# Side-chain replacements in a minibinder against a LuxR family regulator

Target, a LuxR family transcriptional regulator from Burkholderiaceae (possibly a single domain): MEADRPPAIDTSFLCAAFGLTRREAALAALLARGDDLRLAARQLNIEIGTARGYLKQVLAKTDTHRQAELVAFLLRGGLQPVGLRSRGSA

Starting minibinder, 76 residues: SPEDEFLIELVQRALNRKTEAEQEKAILNVFGGHIKFIGIPDAAMVEELREVIKKKSISLAERAISKLREMIKAAQ

The two are predicted to dock like this:
């Protein structure tokens, strides 16, 4: 069965290139898909306060200052969620 | 190419870290991630990266590019 459900962004690249932990990279990937922080926290099964802490670290490690800047930065680099263009509906 | 432009941007952002030690660490992370997941930069790109880093520090550029060449050799 090939229900391909790849991660939105290659989290291994995020860990390697920015020194993010796997949880931080997972958060960054979800935000780059357009999720707000609350939705991303729910997807990671963590509290919103924990997600805010991860976001703070991601911003510091990527030299970005706000979530919108982070998302724009990641999307420009081919870290776009191209492999997730279709989720249900085509 | 978009991959080359992004690599340059990642290096430029690494140069915004507070200390030269942090800058060097961040640059090497960027190089390793790029080689592993995107591709090996060609000789022209290596020289462009050198010039970008050299604007901040000649000695940093020499160390970073020397390490990049070693990483490229190891990946081939």
């Amino acid at each position: 069965m090939e229900a391909d459900r790849p991660p939105a962004i290659d989290t291994s690249f995020l860990c390697a290139a920015f020194g993010l932990t796997r949880r931080e990279a997972a958060l960054a990937a979800l935000l780059a898909r357009g999720d707000d922080l609350r939705l991303a926290a729910r997807q990671l099964n963590i509290e919103i306060g924990t997600a805010r802490g991860y976001l703070k670290q991601v911003l510091a490690k990527t030299d970005t200052h706000r979530q919108a800047e982070l998302v724009a930065f990641l999307l420009r680099g081919g870290l776009q969620p191209v492999g997730l263009r279709s989720r249900g509906s085509a | 190419s978009p991959e080359d432009e992004f690599l340059i941007e990642l290096v430029q952002r690494a140069l915004n870290r507070k200390t030269e030690a942090e800058q060097e660490k961040a640059i090497l992370n960027v190089f390793g991630g790029h080689i592993k997941f995107i591709g090996i930069p060609d000789a022209a790109m290596v020289e462009e990266l050198r010039e970008v880093i050299k604007k901040k520090s000649i000695s940093l550029a020499e160390r970073a590019i020397s390490k990049l060449r070693e990483m490229i050799k190891a990946a081939q």

The site is a mostly helical surface with a hydrophobic patch formed by target Phe13, Ala16, Ala17, Phe18 and Phe73. The binder initially covers it with Phe6 and Leu10 from helix 1 and Asn29, Phe37 and Ile38 from helix 2. Alongside, binder Glu9, Arg13, Asn16 and Arg17 meet a polar edge comprising target Lys61, Asp63, Glu69 and Arg76.

All structures and outcomes here are computed rather than measured, and real binding may differ. Each candidate is built from and compared with the reference, the best design up to that point.

## 1. F37W

Following F37W, the binder is predicted to bind more weakly. Binder Phe37, in helix 2, rests against target Ser12, Phe13 and Ala16, whereas the tryptophan candidate cannot be placed reliably. The larger ring may fit this surface poorly. The starting design remains the reference.

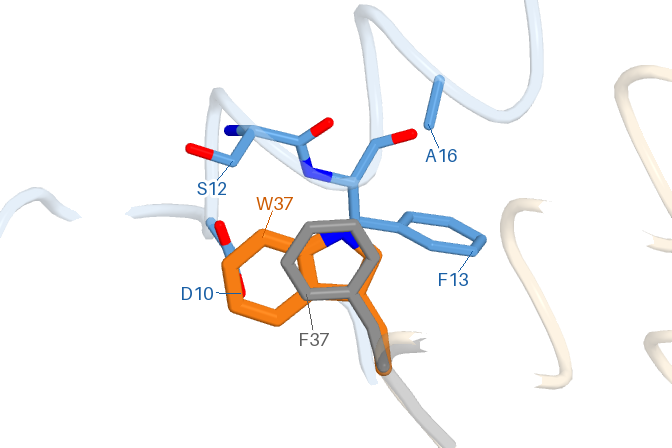
F37W overlaid on the earlier pose, with the old side chain gray, the new one orange, and target Asp10, Ser12, Phe13 and Ala16 blue. Only one of the repeated predictions is pictured each time, with dashes for its possible hydrogen bonds; a bond that most other predictions lack is treated as absent in the text.

## 2. R13M

If R13M is applied, binding is expected to go down. Binder Arg13, in helix 1, forms a salt bridge with target Glu69, hydrogen-bonds to the Asp63 backbone and lies against Phe73. Methionine cannot reproduce the polar interactions, and the candidate's pose is uncertain. Those interactions probably outweigh any repulsion from nearby target Arg76. Arg13 stays.

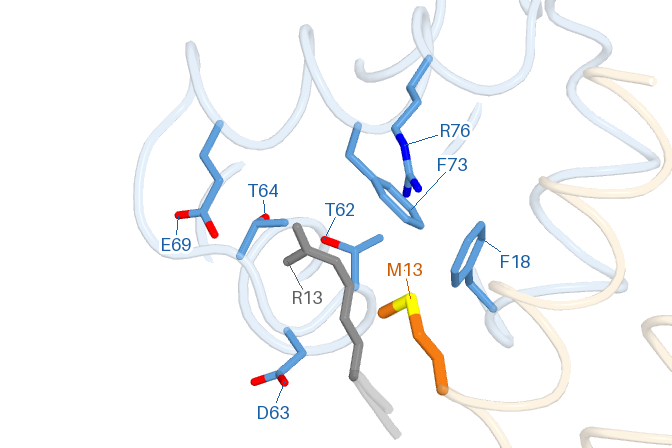
R13M among target Asp63, Glu69, Phe73 and Arg76.

## 3. H34W

Introduced into the reference, H34W produces a predicted gain in binding. Binder His34, in helix 2, only grazes target Phe13, while tryptophan packs against it. The broader ring plausibly buries more hydrophobic surface, although an accompanying shift in pose may also contribute. H34W is carried forward.

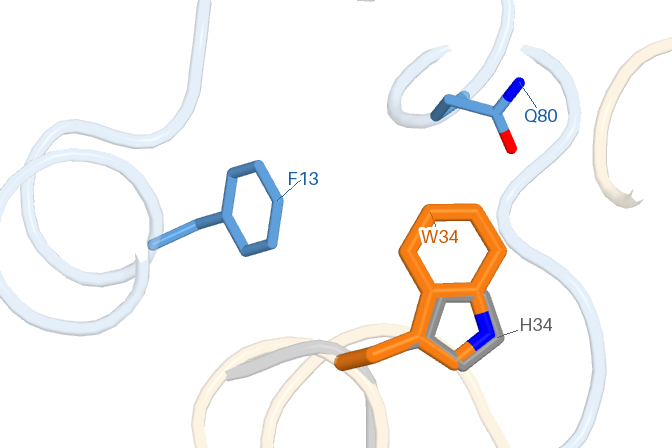
H34W near target Phe13 and Gln80, with the old binder overlaid on the new pose.

## 4. F37W

For F37W, now alongside Trp34, the computed verdict is unfavorable. Both the old and new binder rings contact target Ser12 and Phe13, so the contacts do not explain the loss. A poorer match in shape remains possible. Phe37 is kept.

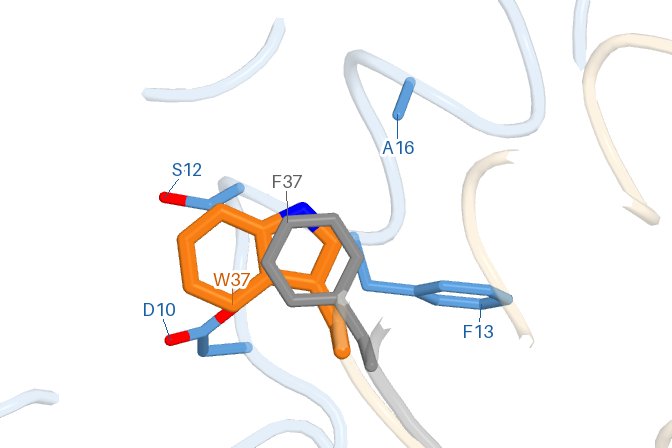
F37W beside target Ser12, Phe13 and Ala16.

## 5. R17E

Relative to the reference, R17E is predicted to strongly disfavor complex formation. Binder Arg17, in the loop after helix 1, leans on target Lys61 and hydrogen-bonds to its backbone. Glutamate yields no dependable pose, perhaps because a carboxylate is poorly tolerated near backbone carbonyl oxygens. The replacement is dropped.

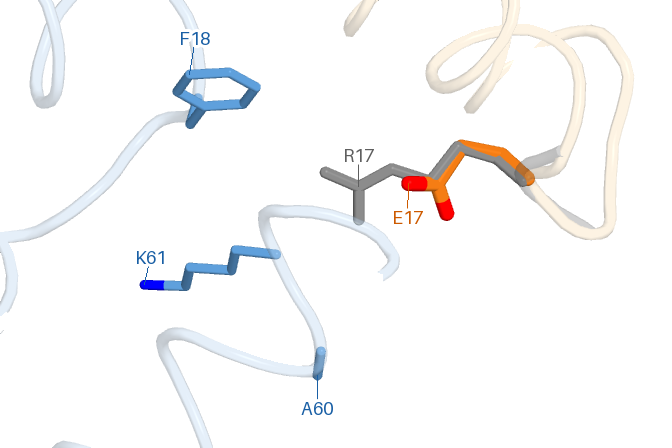
R17E overlaid on the earlier pose, near target Phe18, Ala60 and Lys61.

## 6. E3K

The prediction for E3K is that binding is sharply up. Near the start of helix 1, binder Glu3 forms a salt bridge with target Arg85; lysine instead lies against target Pro7. Binder Phe6 and Ile38 also gain contact with target Ile9. Closer packing against the target's N-terminal loop appears to be worth more than the lost ion pair. E3K joins the reference.

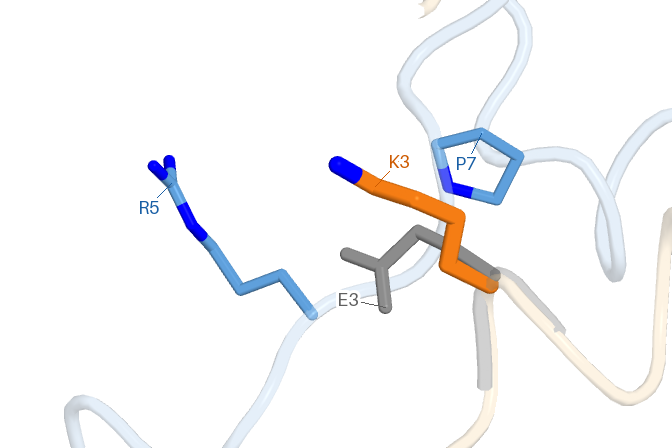
E3K near target Arg5 and Pro7, with the old binder overlaid on the new pose.

## 7. R17K

Following R17K, the binder is predicted to bind about as strongly as before. The binder loop loses its hydrogen bond to the target Lys61 backbone, and the new lysine only brushes target Ala60 and Lys61. That bond thus seems dispensable, suggesting that the glutamate penalty has more to do with charge. Arg17 is retained.

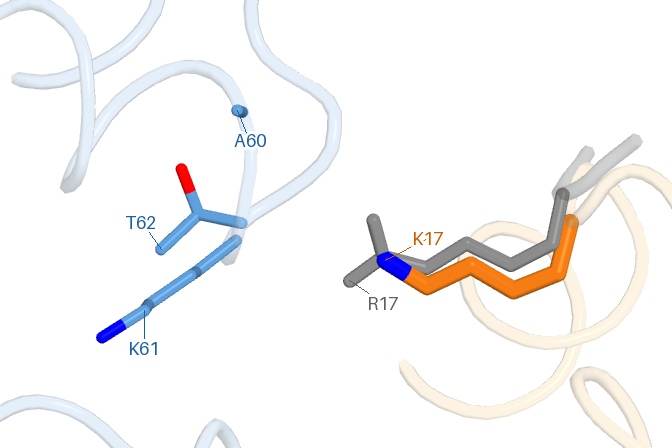
R17K beside target Ala60, Lys61 and Thr62.

## 8. F37R

If F37R is applied, modelled binding falls steeply. Binder position 37 gives up target Ser12, Phe13 and Ala16, and the arginine reaches to target Asp10 to form a salt bridge. This ion pair is apparently a poor substitute for an aromatic ring on the hydrophobic patch. The reference is unchanged.

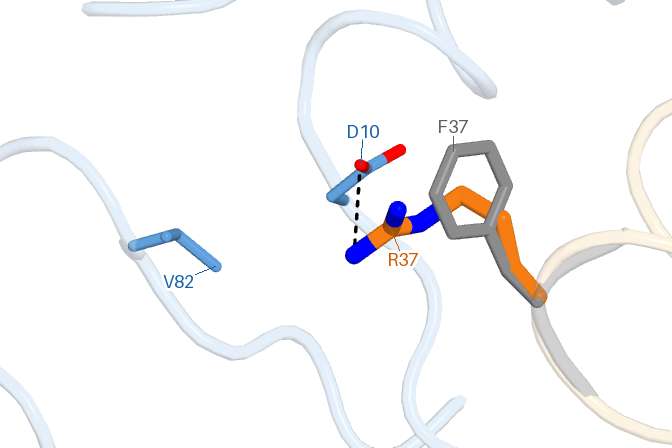
F37R with target Asp10 and Val82, the old binder overlaid on the new pose.

## 9. K3N

Introduced into the reference, K3N produces a large predicted loss in binding. Binder Lys3 rests on target Pro7, but asparagine finds no lasting partner, and binder Phe6 and Ile38 lose target Ile9. Since this undoes the packing gained with E3K, lysine's long aliphatic stem or positive charge probably matters beyond simply removing glutamate. Lys3 stays.

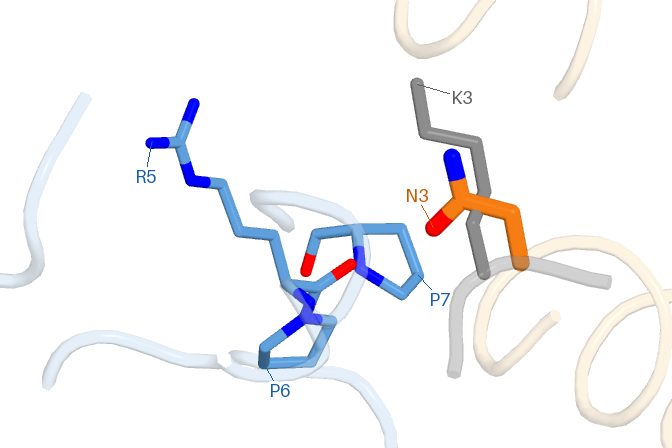
K3N beside target Arg5, Pro6 and Pro7.

## 10. E9Q, N29F and F37L

For E9Q, N29F and F37L together, the computed verdict is strongly unfavorable. In the reference, binder Glu9 pairs with target Arg76 and touches Phe73, binder Asn29 meets target Ala17, and binder Phe37 covers target Ser12, Phe13 and Ala16. The candidate has no reliable pose. Lost charge, added bulk and a missing ring could each contribute, and none of the replacements is kept.

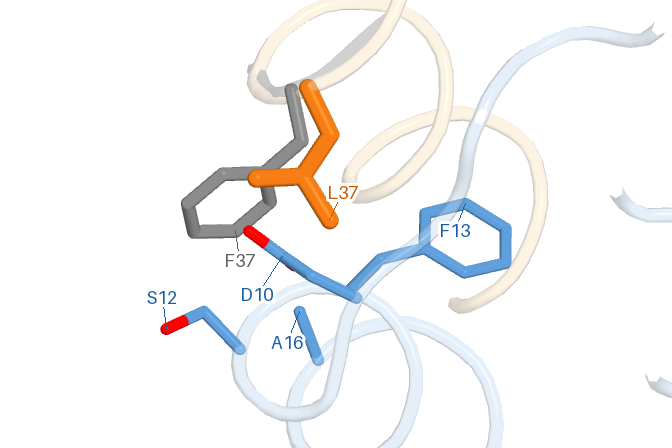
F37L overlaid on the earlier pose, near target Ser12, Phe13 and Ala16.

## 11. P2I

Relative to the reference, P2I is predicted to favor complex formation. Binder Pro2, at the tip of helix 1, contacts target Pro6. Isoleucine extends this packing to target Asp4 and Arg5, and its backbone hydrogen-bonds to Asp4. The branched side chain and the backbone NH, which proline lacks, may both help hold the target's N-terminal loop. P2I is carried forward.

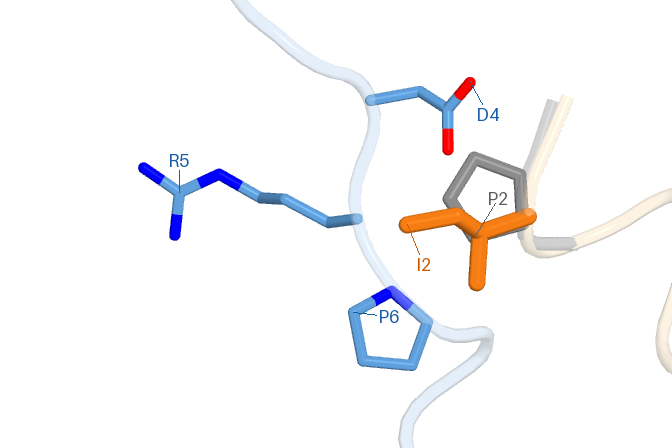
P2I alongside target Asp4, Arg5 and Pro6.

## 12. R17K

The prediction for R17K, now with Ile2 present, is that binding is essentially flat. Binder Arg17 contacts target Lys61 and bonds to its backbone, whereas lysine bonds to the backbone of target Ala60. Either flexible, positive side chain seems acceptable at this edge. The reference keeps Arg17.

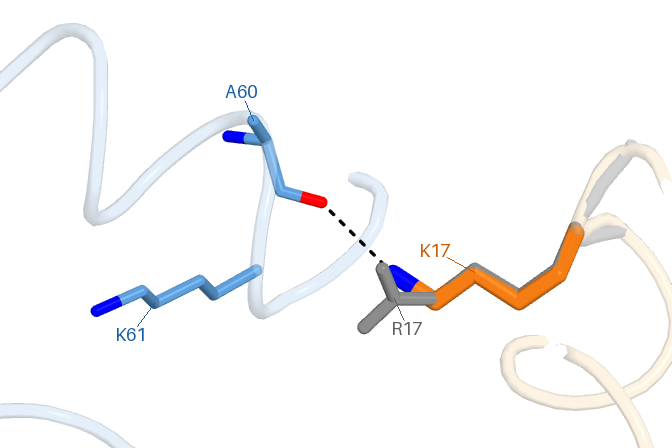
R17K next to target Ala60 and Lys61.

## 13. F6H, L10F and N29K

Following F6H, L10F and N29K, the binder is expected to bind far more weakly. In the reference, binder Phe6 sits among target Pro7, Ile9, Phe73, Arg76 and Gly77. Binder Leu10 meets target Phe13, Phe18 and Phe73, and binder Asn29 touches target Ala17. The candidate cannot be positioned with confidence. Polarity at position 6, crowding at 10 or charge at 29 could be responsible, but their effects cannot be separated. All are discarded.

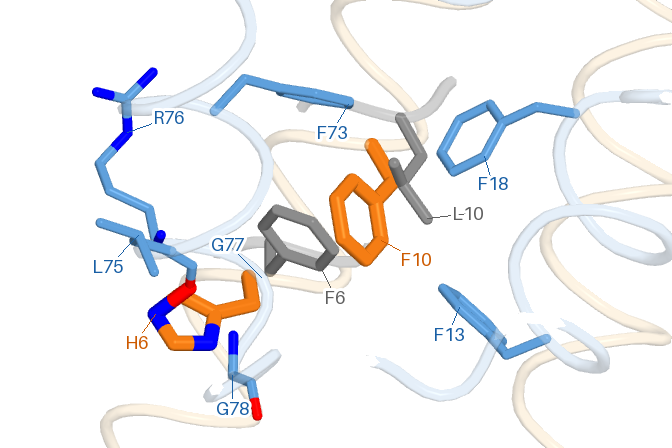
F6H and L10F among target Phe13, Phe18, Phe73, Arg76 and Gly77.

## 14. F37L

If F37L is applied alone, predicted binding drops sharply. Binder Leu37 still touches target Ser12 and Phe13 but no longer reaches Ala16. Taken with the tryptophan and arginine results, this suggests that phenylalanine's size and flat shape matter as well as its hydrophobicity. Phe37 remains.

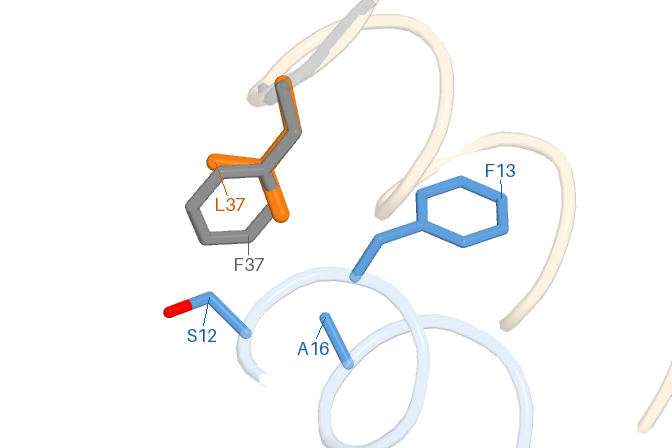
F37L against target Ser12, Phe13 and Ala16.

## 15. L10M, G33A and E62D

Introduced together, L10M, G33A and E62D produce a gain in modelled binding. Binder Met10 keeps leucine's partners, target Phe13, Phe18 and Phe73. In helix 2, binder Ala33 settles onto target Phe13, Ala16 and Ala17, which glycine scarcely reaches. Binder position 62, in helix 4, has no persistent target contact before or after.

Elsewhere, binder Phe37 loses target Ala16 and binder Ile38 loses target Ile9, so neither contact appears essential here. The added alanine methyl may fill a gap, and flexible methionine may adapt to the aromatic cluster, but no single replacement can be credited. All three are carried forward.

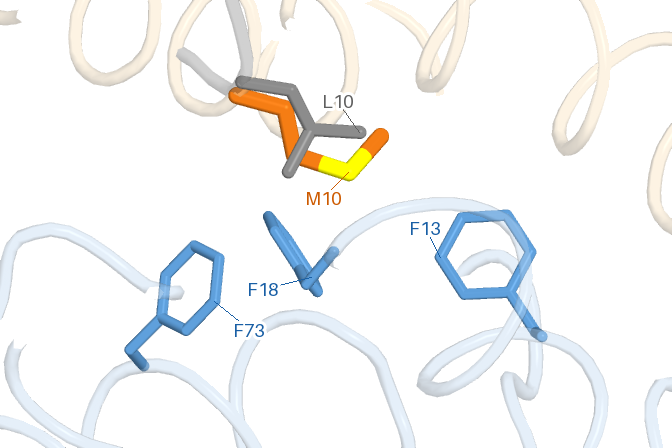
L10M among target Phe13, Phe18 and Phe73.

## 16. W34D

For W34D, the computed verdict is unfavorable. Binder Trp34 now spans target Pro7 and Phe13, whereas aspartate makes no stable contact. Binder Ile2 also loses target Asp4 and Arg5, although binder Phe6 gains target Phe13. As in the comparison with histidine, a large hydrophobic ring seems better suited to this position. Trp34 stays.

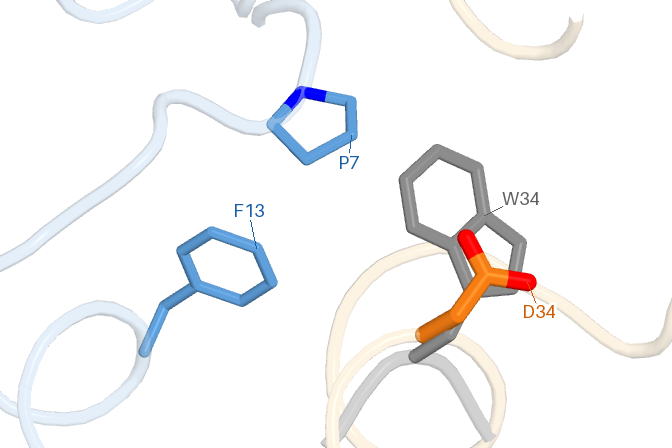
W34D near target Pro7 and Phe13.

## 17. V30I

Relative to the reference, V30I is predicted to leave complex formation largely unaffected. Valine and isoleucine at this position in binder helix 2 both merely skim target Ala17, so the extra carbon probably buries little target surface. Val30 is retained.

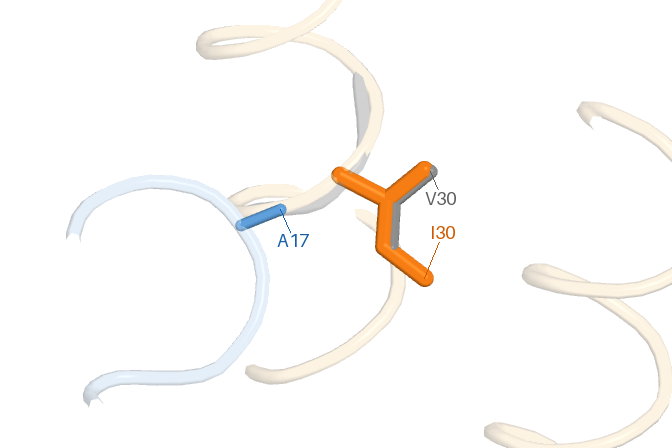
V30I beside target Ala17.

## 18. E9R

The prediction for E9R is that binding is sharply down. Binder Glu9, in helix 1, lies against target Phe73 and forms a salt bridge with target Arg76. Arginine loses both interactions and instead sits against Arg76, bringing like charges together. Binder Ile2 also lets go of target Asp4 and Arg5. Exchanging attraction for repulsion is a likely cause, and Glu9 is kept.

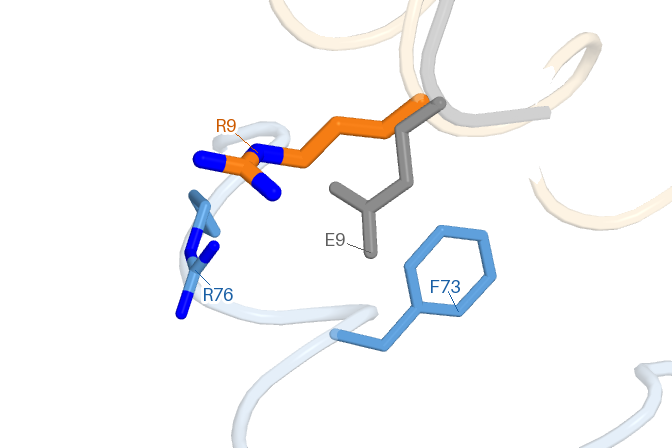
E9R next to target Phe73 and Arg76.

## Final design and target preferences

The best design combines P2I, E3K, L10M, G33A, H34W and E62D. It is predicted to bind far better than the starting design, with a confidently modelled interface.

Final sequence: SIKDEFLIEMVQRALNRKTEAEQEKAILNVFGAWIKFIGIPDAAMVEELREVIKKKSISLADRAISKLREMIKAAQ

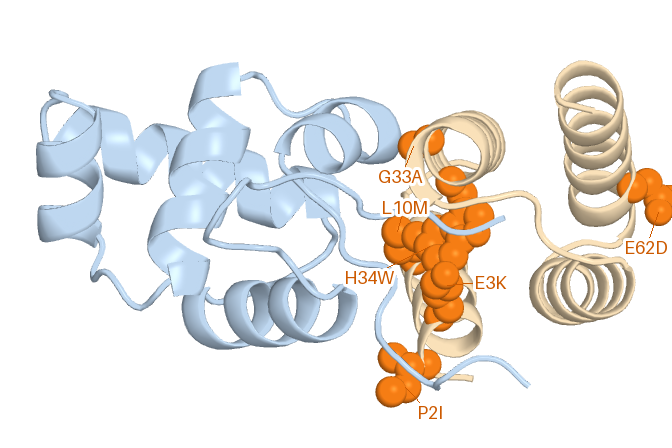
The final complex, with the target pale blue, the binder pale orange and side chains that differ from the start shown as orange spheres.

The predictions favor a closely fitted hydrophobic face over target Phe13, Phe18 and Phe73. Binder Phe6 and Met10 supply it from helix 1, and Ala33, Trp34, Phe37 and Ile38 from helix 2. Position 34 does best with a large aromatic ring, while position 37 prefers phenylalanine to tryptophan, leucine or arginine. The benefit of Met10 and Ala33 is seen only in combination, together with Asp62. At the binder's N-terminus, branched Ile2 and long, positive Lys3 extend the interface onto the target loop from Asp4 to Pro7.

At the polar edge, the predictions favor an acidic binder residue at 9 facing target Arg76, and arginine at 13 facing target Glu69 and the Asp63 backbone. Binder Asn16 also hydrogen-bonds to target Asp63 but is untested. Binder position 17, although not among the final contacts, accepts arginine or lysine. The changes predicted to be worth avoiding are charge reversal at binder positions 9 or 17, loss of the polar group at 13, short polar side chains at 3 or 34, and trading the Phe37 ring for a salt bridge.